Designing a minibinder for a metal-dependent transcriptional regulator

The target is a metal-dependent transcriptional regulator from Bacillota, or possibly one domain of it.

Target sequence: MGKYTKAEEDYLEAIYMLGGADGGVQSVAVSVKLGVSKPAVNMATNDLAKKGLIEKQRYGDLTLTKEGRAVAEEVYARHTLLKQLLIYIGVSEETAENDCCKIEHTLSAETVEKLRGLKEKLGF

The starting binder is an 81-residue helical protein: HEELIAQIIANQIRISVAQDVKEKLRKMREELKKKRGHHDDDDEEELEELRRAERQVEKAEQAARRRLRRARRELRRRRAA

Predicted complex (target, then binder):
């Protein structure tokens, strides 16, 4: 819960979104998704592997460990929550996606939980 | 209902990301194929890496599409009941 950096959370989320919880994902796809160099992906994924959050498989496939999946799922749930709230108040889909990507790592756990409660109260 | 709506949005995002990544990977592969000069082992390995990445992203997209269809059917079923 804020235990990992914004960059670490971005990598785990990207790996998760691109299939790293199932069949795996190549580092080049992560590089493309995040707009960073392959050497940067390699450095970041080596660090994540040392932390037990991903595994580097044969042919450069990246897979999430059980612990890495849990972190990625929490990050992605935050992404989805924020996007739902922005769309609810009338923000366009494209703007909501851009804005939630910018803010999802900066909010405190308290704020995220209060926003989750607000969504539940509104029922939509 | 809210869980199903969240699933729909989550999978819509995954599909959009997958489509964007696939297109970029396809362009990278085409650019590599158009290069003049030496076709050495490194070029062939890079092409295979890109092909593998495209296949994996395609599989991820199709899985998200299946989840989206299931969530939409279930939401419609519950609203009709």
């Amino acid at each position: 819960m804020g235990k990992y950096t914004k960059a670490e959370e971005d990598y785990l989320e990207a790996i998760y979104m691109l299939g790293g919880a199932d069949g795996g994902v190549q580092s080049v796809a992560v590089s493309v998704k995040l707009g960073v160099s392959k050497p940067a992906v390699n450095m970041a994924t080596n660090d994540l592997a040392k932390k037990g959050l991903i595994e580097k498989q044969r042919y450069g496939d990246l897979t999430l460990t059980k612990e890495g999946r849990a972190v990625a799922e929490e990050v992605y749930a935050r992404h989805t929550l924020l996007k739902q709230l922005l769309i609810y108040i009338g923000v366009s889909e494209e703007t909501a996606e851009n804005d939630c990507c910018k803010i999802e790592h900066t909010l405190s756990a308290e704020t995220v939980e209060k926003l989750r409660g607000l969504k539940e109260k509104l029922g939509f | 209902h809210e869980e199903l709506i969240a699933q729909i949005i989550a999978n819509q995002i995954r599909i959009s990301v997958a489509q964007d990544v696939k297109e970029k990977l396809r362009k990278m592969r085409e650019e590599l194929k158009k290069k003049r000069g030496h076709h050495d082992d490194d070029d062939e390995e890079e092409l295979e890496e890109l092909r593998r990445a495209e296949r994996q992203v395609e599989k991820a997209e199709q899985a998200a599409r299946r989840r989206l269809r299931r969530a939409r059917r279930e939401l419609r079923r519950r609203r009709a009941a």

The site is mostly helical. The binder's first helix runs past target Y16, M17, V32, K33, Y76, T80, Q84 and K119, while its second faces the stretch from V25 to V28 and nearby D61. All structures and binding outcomes here are computed predictions, with no experimental measurement behind them.

Each variant makes one mutation in the binder and is compared with the working design, the best so far, which is initially the starting binder.

Problem: What does A6→I do in the binder's first helix?

Solution: It is predicted to weaken binding. Alanine only grazes target T80 and Q84, and isoleucine does the same while also brushing K119. Binder R52 gains contact with target Y59. A larger hydrocarbon probably has little to offer these polar neighbours, and A6 stays.

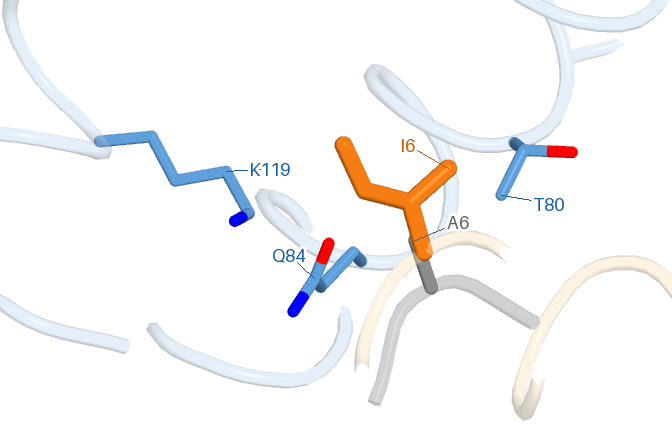
A6→I beside target T80, Q84 and K119, with the old side chain gray, the new one orange and target residues blue, as in all close-ups. The close-ups each come from a single predicted structure, whose polar contacts are dashed; the text counts only contacts that most of the models share.

Problem: How does the polar substitution V17→Q fare?

Solution: Predicted binding weakens, so valine stays. Both side chains rest against target M17 and K33, and glutamine adds a hydrogen bond to K33. Elsewhere, binder R52 loses its salt bridge to target D61. The new bond may not repay the cost of taking an amide out of water.

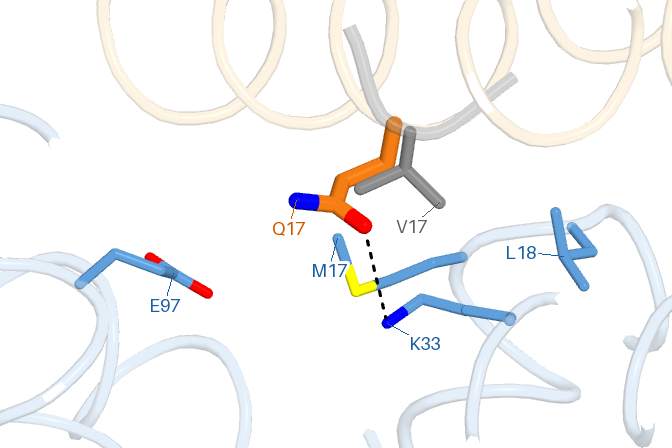
V17→Q with target M17, L18, K33 and E97.

Problem: What follows from reversing a charge with E2→R?

Solution: Predicted binding hardly changes. Glutamate forms a salt bridge with target K119. Arginine pairs with target E120 instead, hydrogen-bonds to the G123 backbone and lies against G123 and F124. Either charge apparently finds a partner here, and E2 is retained.

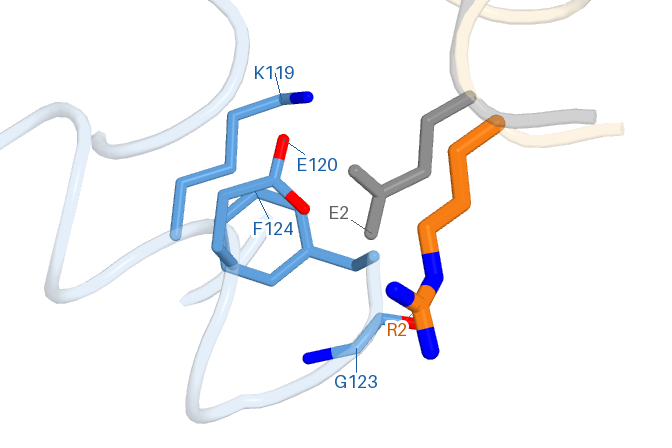
E2→R with target K119, E120, G123 and F124.

Problem: What is the effect of L25→W?

Solution: This mutation is predicted to weaken binding greatly. Leucine sits against target V28, whereas the tryptophan variant cannot be placed on the target with confidence. Its contacts are therefore uncertain, though the large ring may simply not fit. Leucine remains.

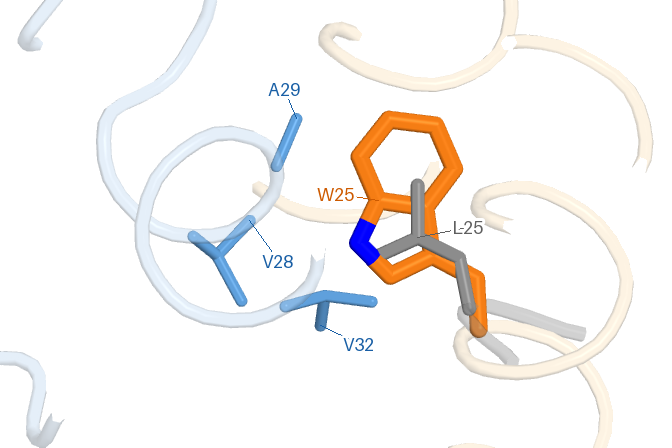
L25→W, laid onto the earlier design's pose, with target V28, A29 and V32.

Problem: Does side-chain branching matter in I13→L?

Solution: The variant is predicted to bind about as well. Isoleucine touches target Y76, H79 and K83. Leucine keeps Y76 and H79, trading K83 for M17 and E97. These equally sized hydrocarbons seem to serve alike, and I13 stays.

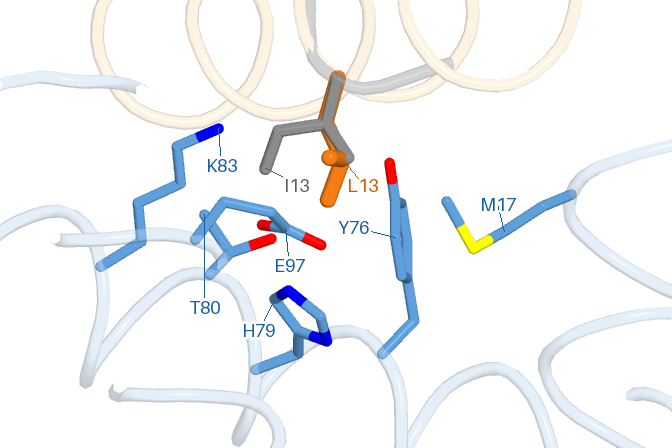
I13→L with target M17, Y76, H79, T80, K83 and E97.

Problem: What happens with A6→S?

Solution: Serine is predicted to strengthen binding, and this variant becomes the working design. Where alanine skims target T80 and Q84, the hydroxyl makes a hydrogen bond to target K119. A small polar group plausibly suits this spot better than a hydrocarbon.

Binder R67 loses its salt bridge to target D22, and binder R52 gains contact with target Y59. That gain also occurs with A6→I, so it is unlikely to explain the improvement alone.

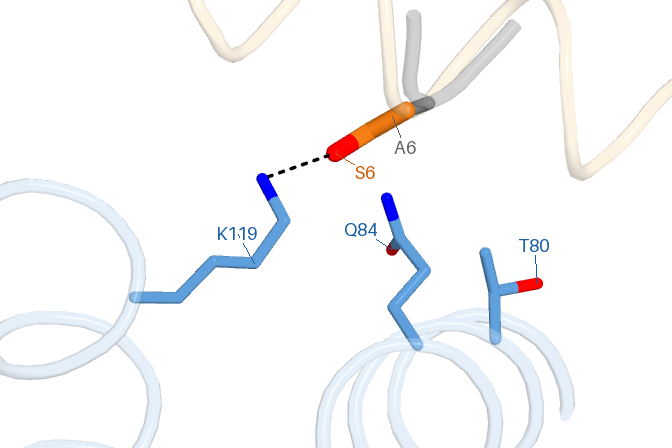
A6→S with target T80, Q84 and K119.

Problem: How does I13→L behave with S6 in place?

Solution: Again, predicted binding is much the same. Isoleucine now contacts target Y76 and K83, while leucine contacts M17, Y76 and H79. Both cover Y76, which may matter more than their other neighbours. The working design keeps isoleucine.

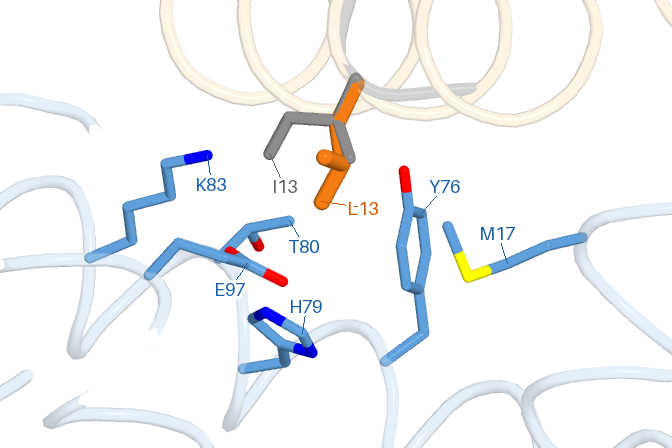
I13→L in the S6 design, with target M17, Y76, H79, T80, K83 and E97.

Problem: What does A53→V do in the second helix?

Solution: It is predicted to weaken binding sharply. Alanine nestles against target Q26, but the valine variant yields no reliable arrangement of the complex. The helix may pass too close to the target to admit a branched side chain. Alanine is kept.

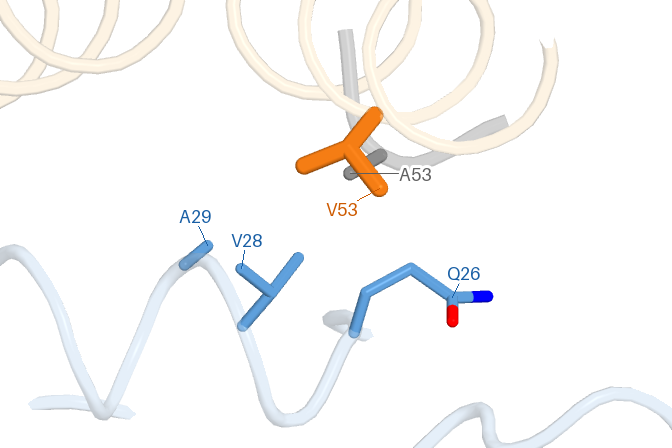
A53→V with target Q26, V28 and A29.

Problem: How does the binder respond to M28→P?

Solution: The mutation is predicted to weaken binding and is dropped. Methionine leans on target V32, while proline has no consistent contact with the target. Binder A60 also loses touch with target L18. Proline lacks the backbone NH needed for helical hydrogen bonding, so it may distort the first helix.

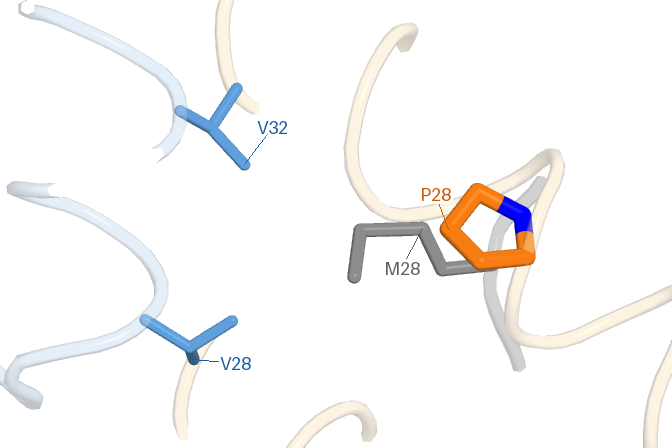
Binder M28→P with target V28 and V32.

Problem: What comes of R14→Y?

Solution: Predicted binding weakens greatly, and arginine stays. Arginine lies against target Y16 and Y76 and hydrogen-bonds to the Y16 backbone. Tyrosine touches both, adds M17 and makes its own hydrogen bond to Y16. However, binder E2 loses target G123, and binder A60 loses target L18. These distant losses suggest that the rigid ring shifts the binder.

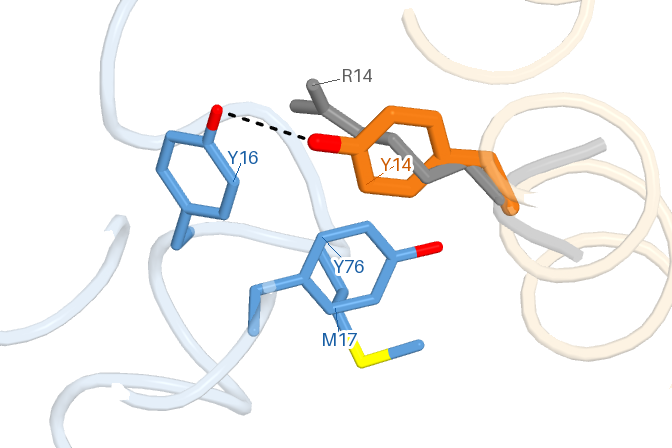
R14→Y with target Y16, M17 and Y76.

Problem: And what of R14→F, a ring without the hydroxyl?

Solution: Phenylalanine is also predicted to weaken binding by a wide margin and is set aside. It contacts target Y16, M17 and Y76, but lacks arginine's hydrogen bond to the Y16 backbone. The shared outcome points to the ring, or the missing arginine, more than to tyrosine's hydroxyl.

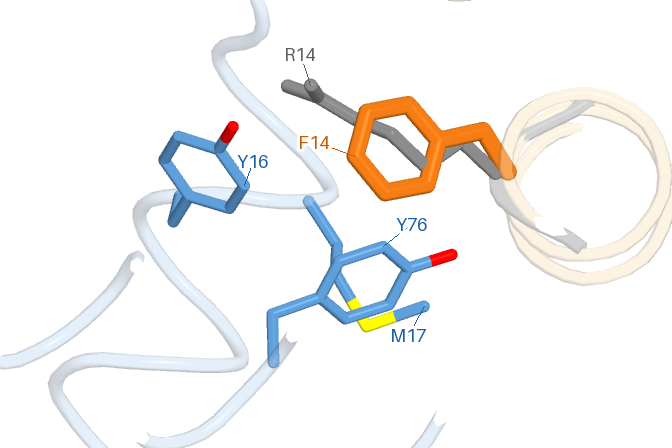
R14→F with target Y16, M17 and Y76.

Problem: How does the aliphatic replacement R14→I compare?

Solution: It leaves predicted binding essentially unchanged. Isoleucine rests on target M17 and Y76, giving up arginine's packing and hydrogen bond with Y16. Neither that bond nor the charge seems essential, which makes aromatic shape the likelier trouble with tyrosine and phenylalanine. R14 is retained.

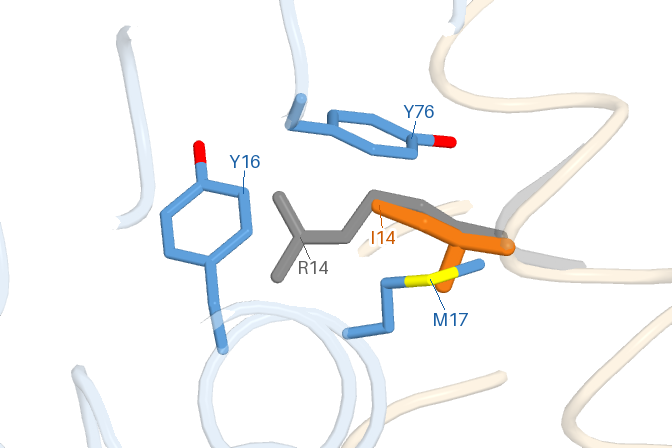
R14→I with target Y16, M17 and Y76.

Problem: What is the result of I9→A?

Solution: The mutation is predicted to strengthen binding and joins S6 in the working design. Isoleucine contacts target T80 and Q84, whereas alanine touches only Q84. Neighbouring binder A10 now reaches T80, although binder E2 loses target G123. Removing bulk may let the helix settle more comfortably on this polar surface.

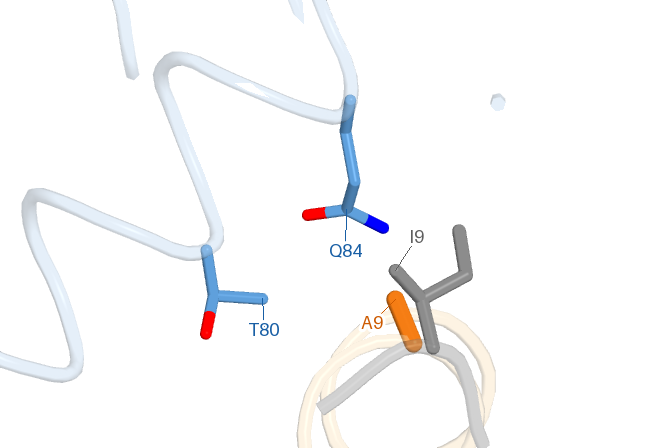
I9→A with target T80 and Q84.

Problem: What does E2→H do in this new working design?

Solution: Binding is predicted to stay about level. Glutamate now rests against target E120. Histidine does too, adding a hydrogen bond to the E120 backbone and contact with G123. As with arginine, extra contacts at this end of the helix bring no clear benefit, and E2 stays.

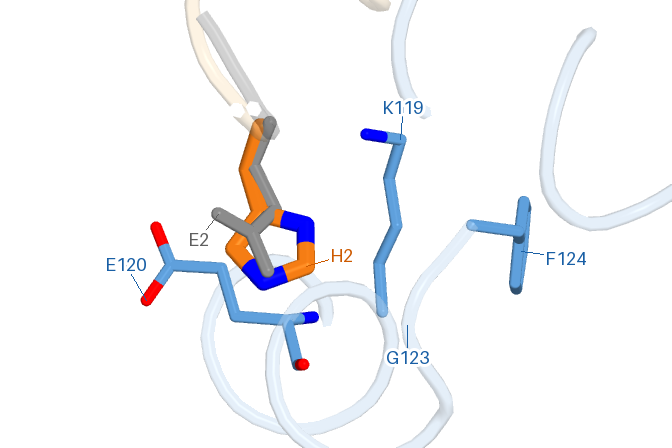
E2→H with target K119, E120, G123 and F124.

Problem: Does D42→E, in the second helix, make a difference?

Solution: No real change in binding is predicted. Neither side chain makes lasting contact with the target, and both are negatively charged, so the interface probably notices little. Aspartate remains.

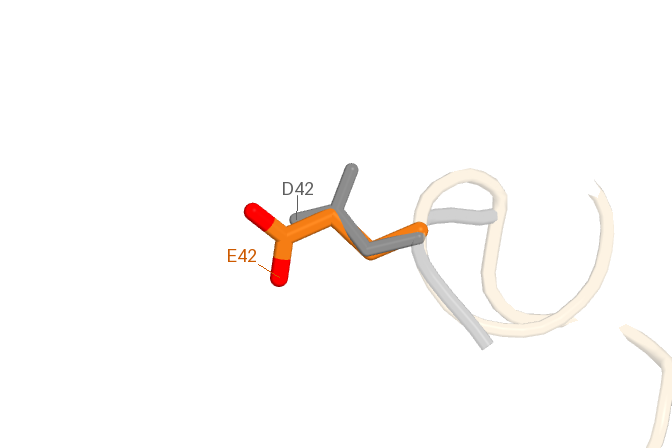
D42→E, with no target residue close enough to be drawn.

Problem: What happens with I13→F?

Solution: Phenylalanine is predicted to weaken binding, so isoleucine stays. Isoleucine contacts target Y76 and K83, while the ring contacts M17, Y76, H79 and E97. Binder R67 regains its salt bridge to target D22, but binder A10 loses target T80. Leucine reaches the same neighbours in an earlier variant without penalty, so the ring's bulk may be holding the helix away.

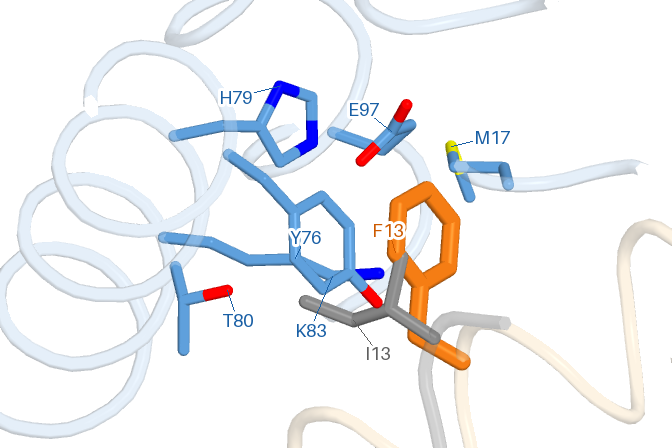
I13→F with target M17, Y76, H79, T80, K83 and E97.

Problem: How does M28→Q fare?

Solution: Predicted binding is little affected. In this design methionine only brushes target V28 and V32, as does glutamine, although binder V21 loses contact with V32. Since glutamine suits a helix, this fits the idea that proline's cost comes from the backbone. M28 is kept.

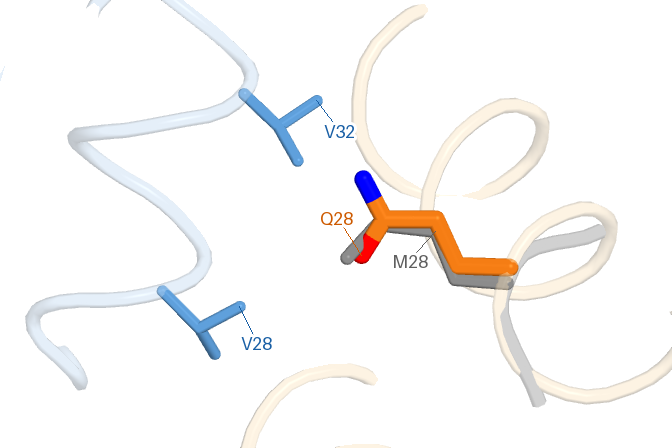
Binder M28→Q with target V28 and V32.

The best design overall carries A6→S and I9→A. It is predicted to bind far more strongly than the starting binder, and its interface is modelled with confidence.

Final sequence: HEELISQIAANQIRISVAQDVKEKLRKMREELKKKRGHHDDDDEEELEELRRAERQVEKAEQAARRRLRRARRELRRRRAA

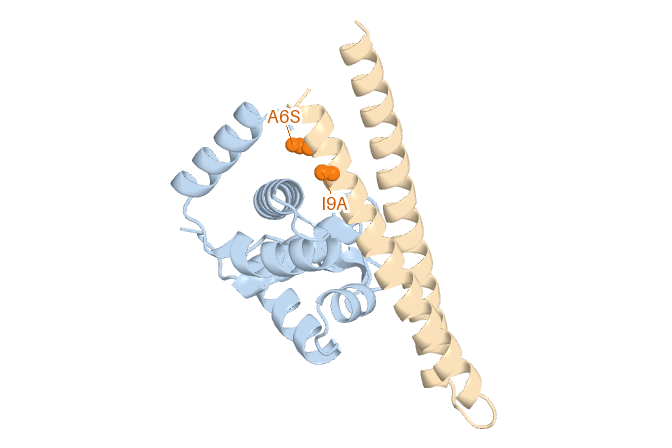
The final complex, with the target pale blue, the binder pale orange and side chains that differ from the start as orange spheres.

For this target, the predictions favor small side chains along the early part of the first helix. Binder S6 hydrogen-bonds to target Q84 and K119 in the final model, A9 rests on Q84, and A10 meets Y76 and T80. Around target Y76, they favor isoleucine or leucine at binder position 13 and arginine or isoleucine at 14. Further along, binder V17, V21 and L25 provide moderate hydrophobic side chains against target M17, L18, V28, A29, V32 and K33.

In the second helix, the predictions favor alanine at 53, against target Q26. Binder E49 pairs with target K38, and binder Q56 hydrogen-bonds to target Q26 and D61, though neither position is tested, and nor are 10 and 21. Binder positions 2 and 42 tolerate the substitutions tried, and 28 accepts glutamine.

The predictions argue against isoleucine at 6 or 9, aromatic rings at 13, 14 or 25, glutamine at 17, proline at 28 and valine at 53. A comfortable fit appears to count for more here than additional contacts.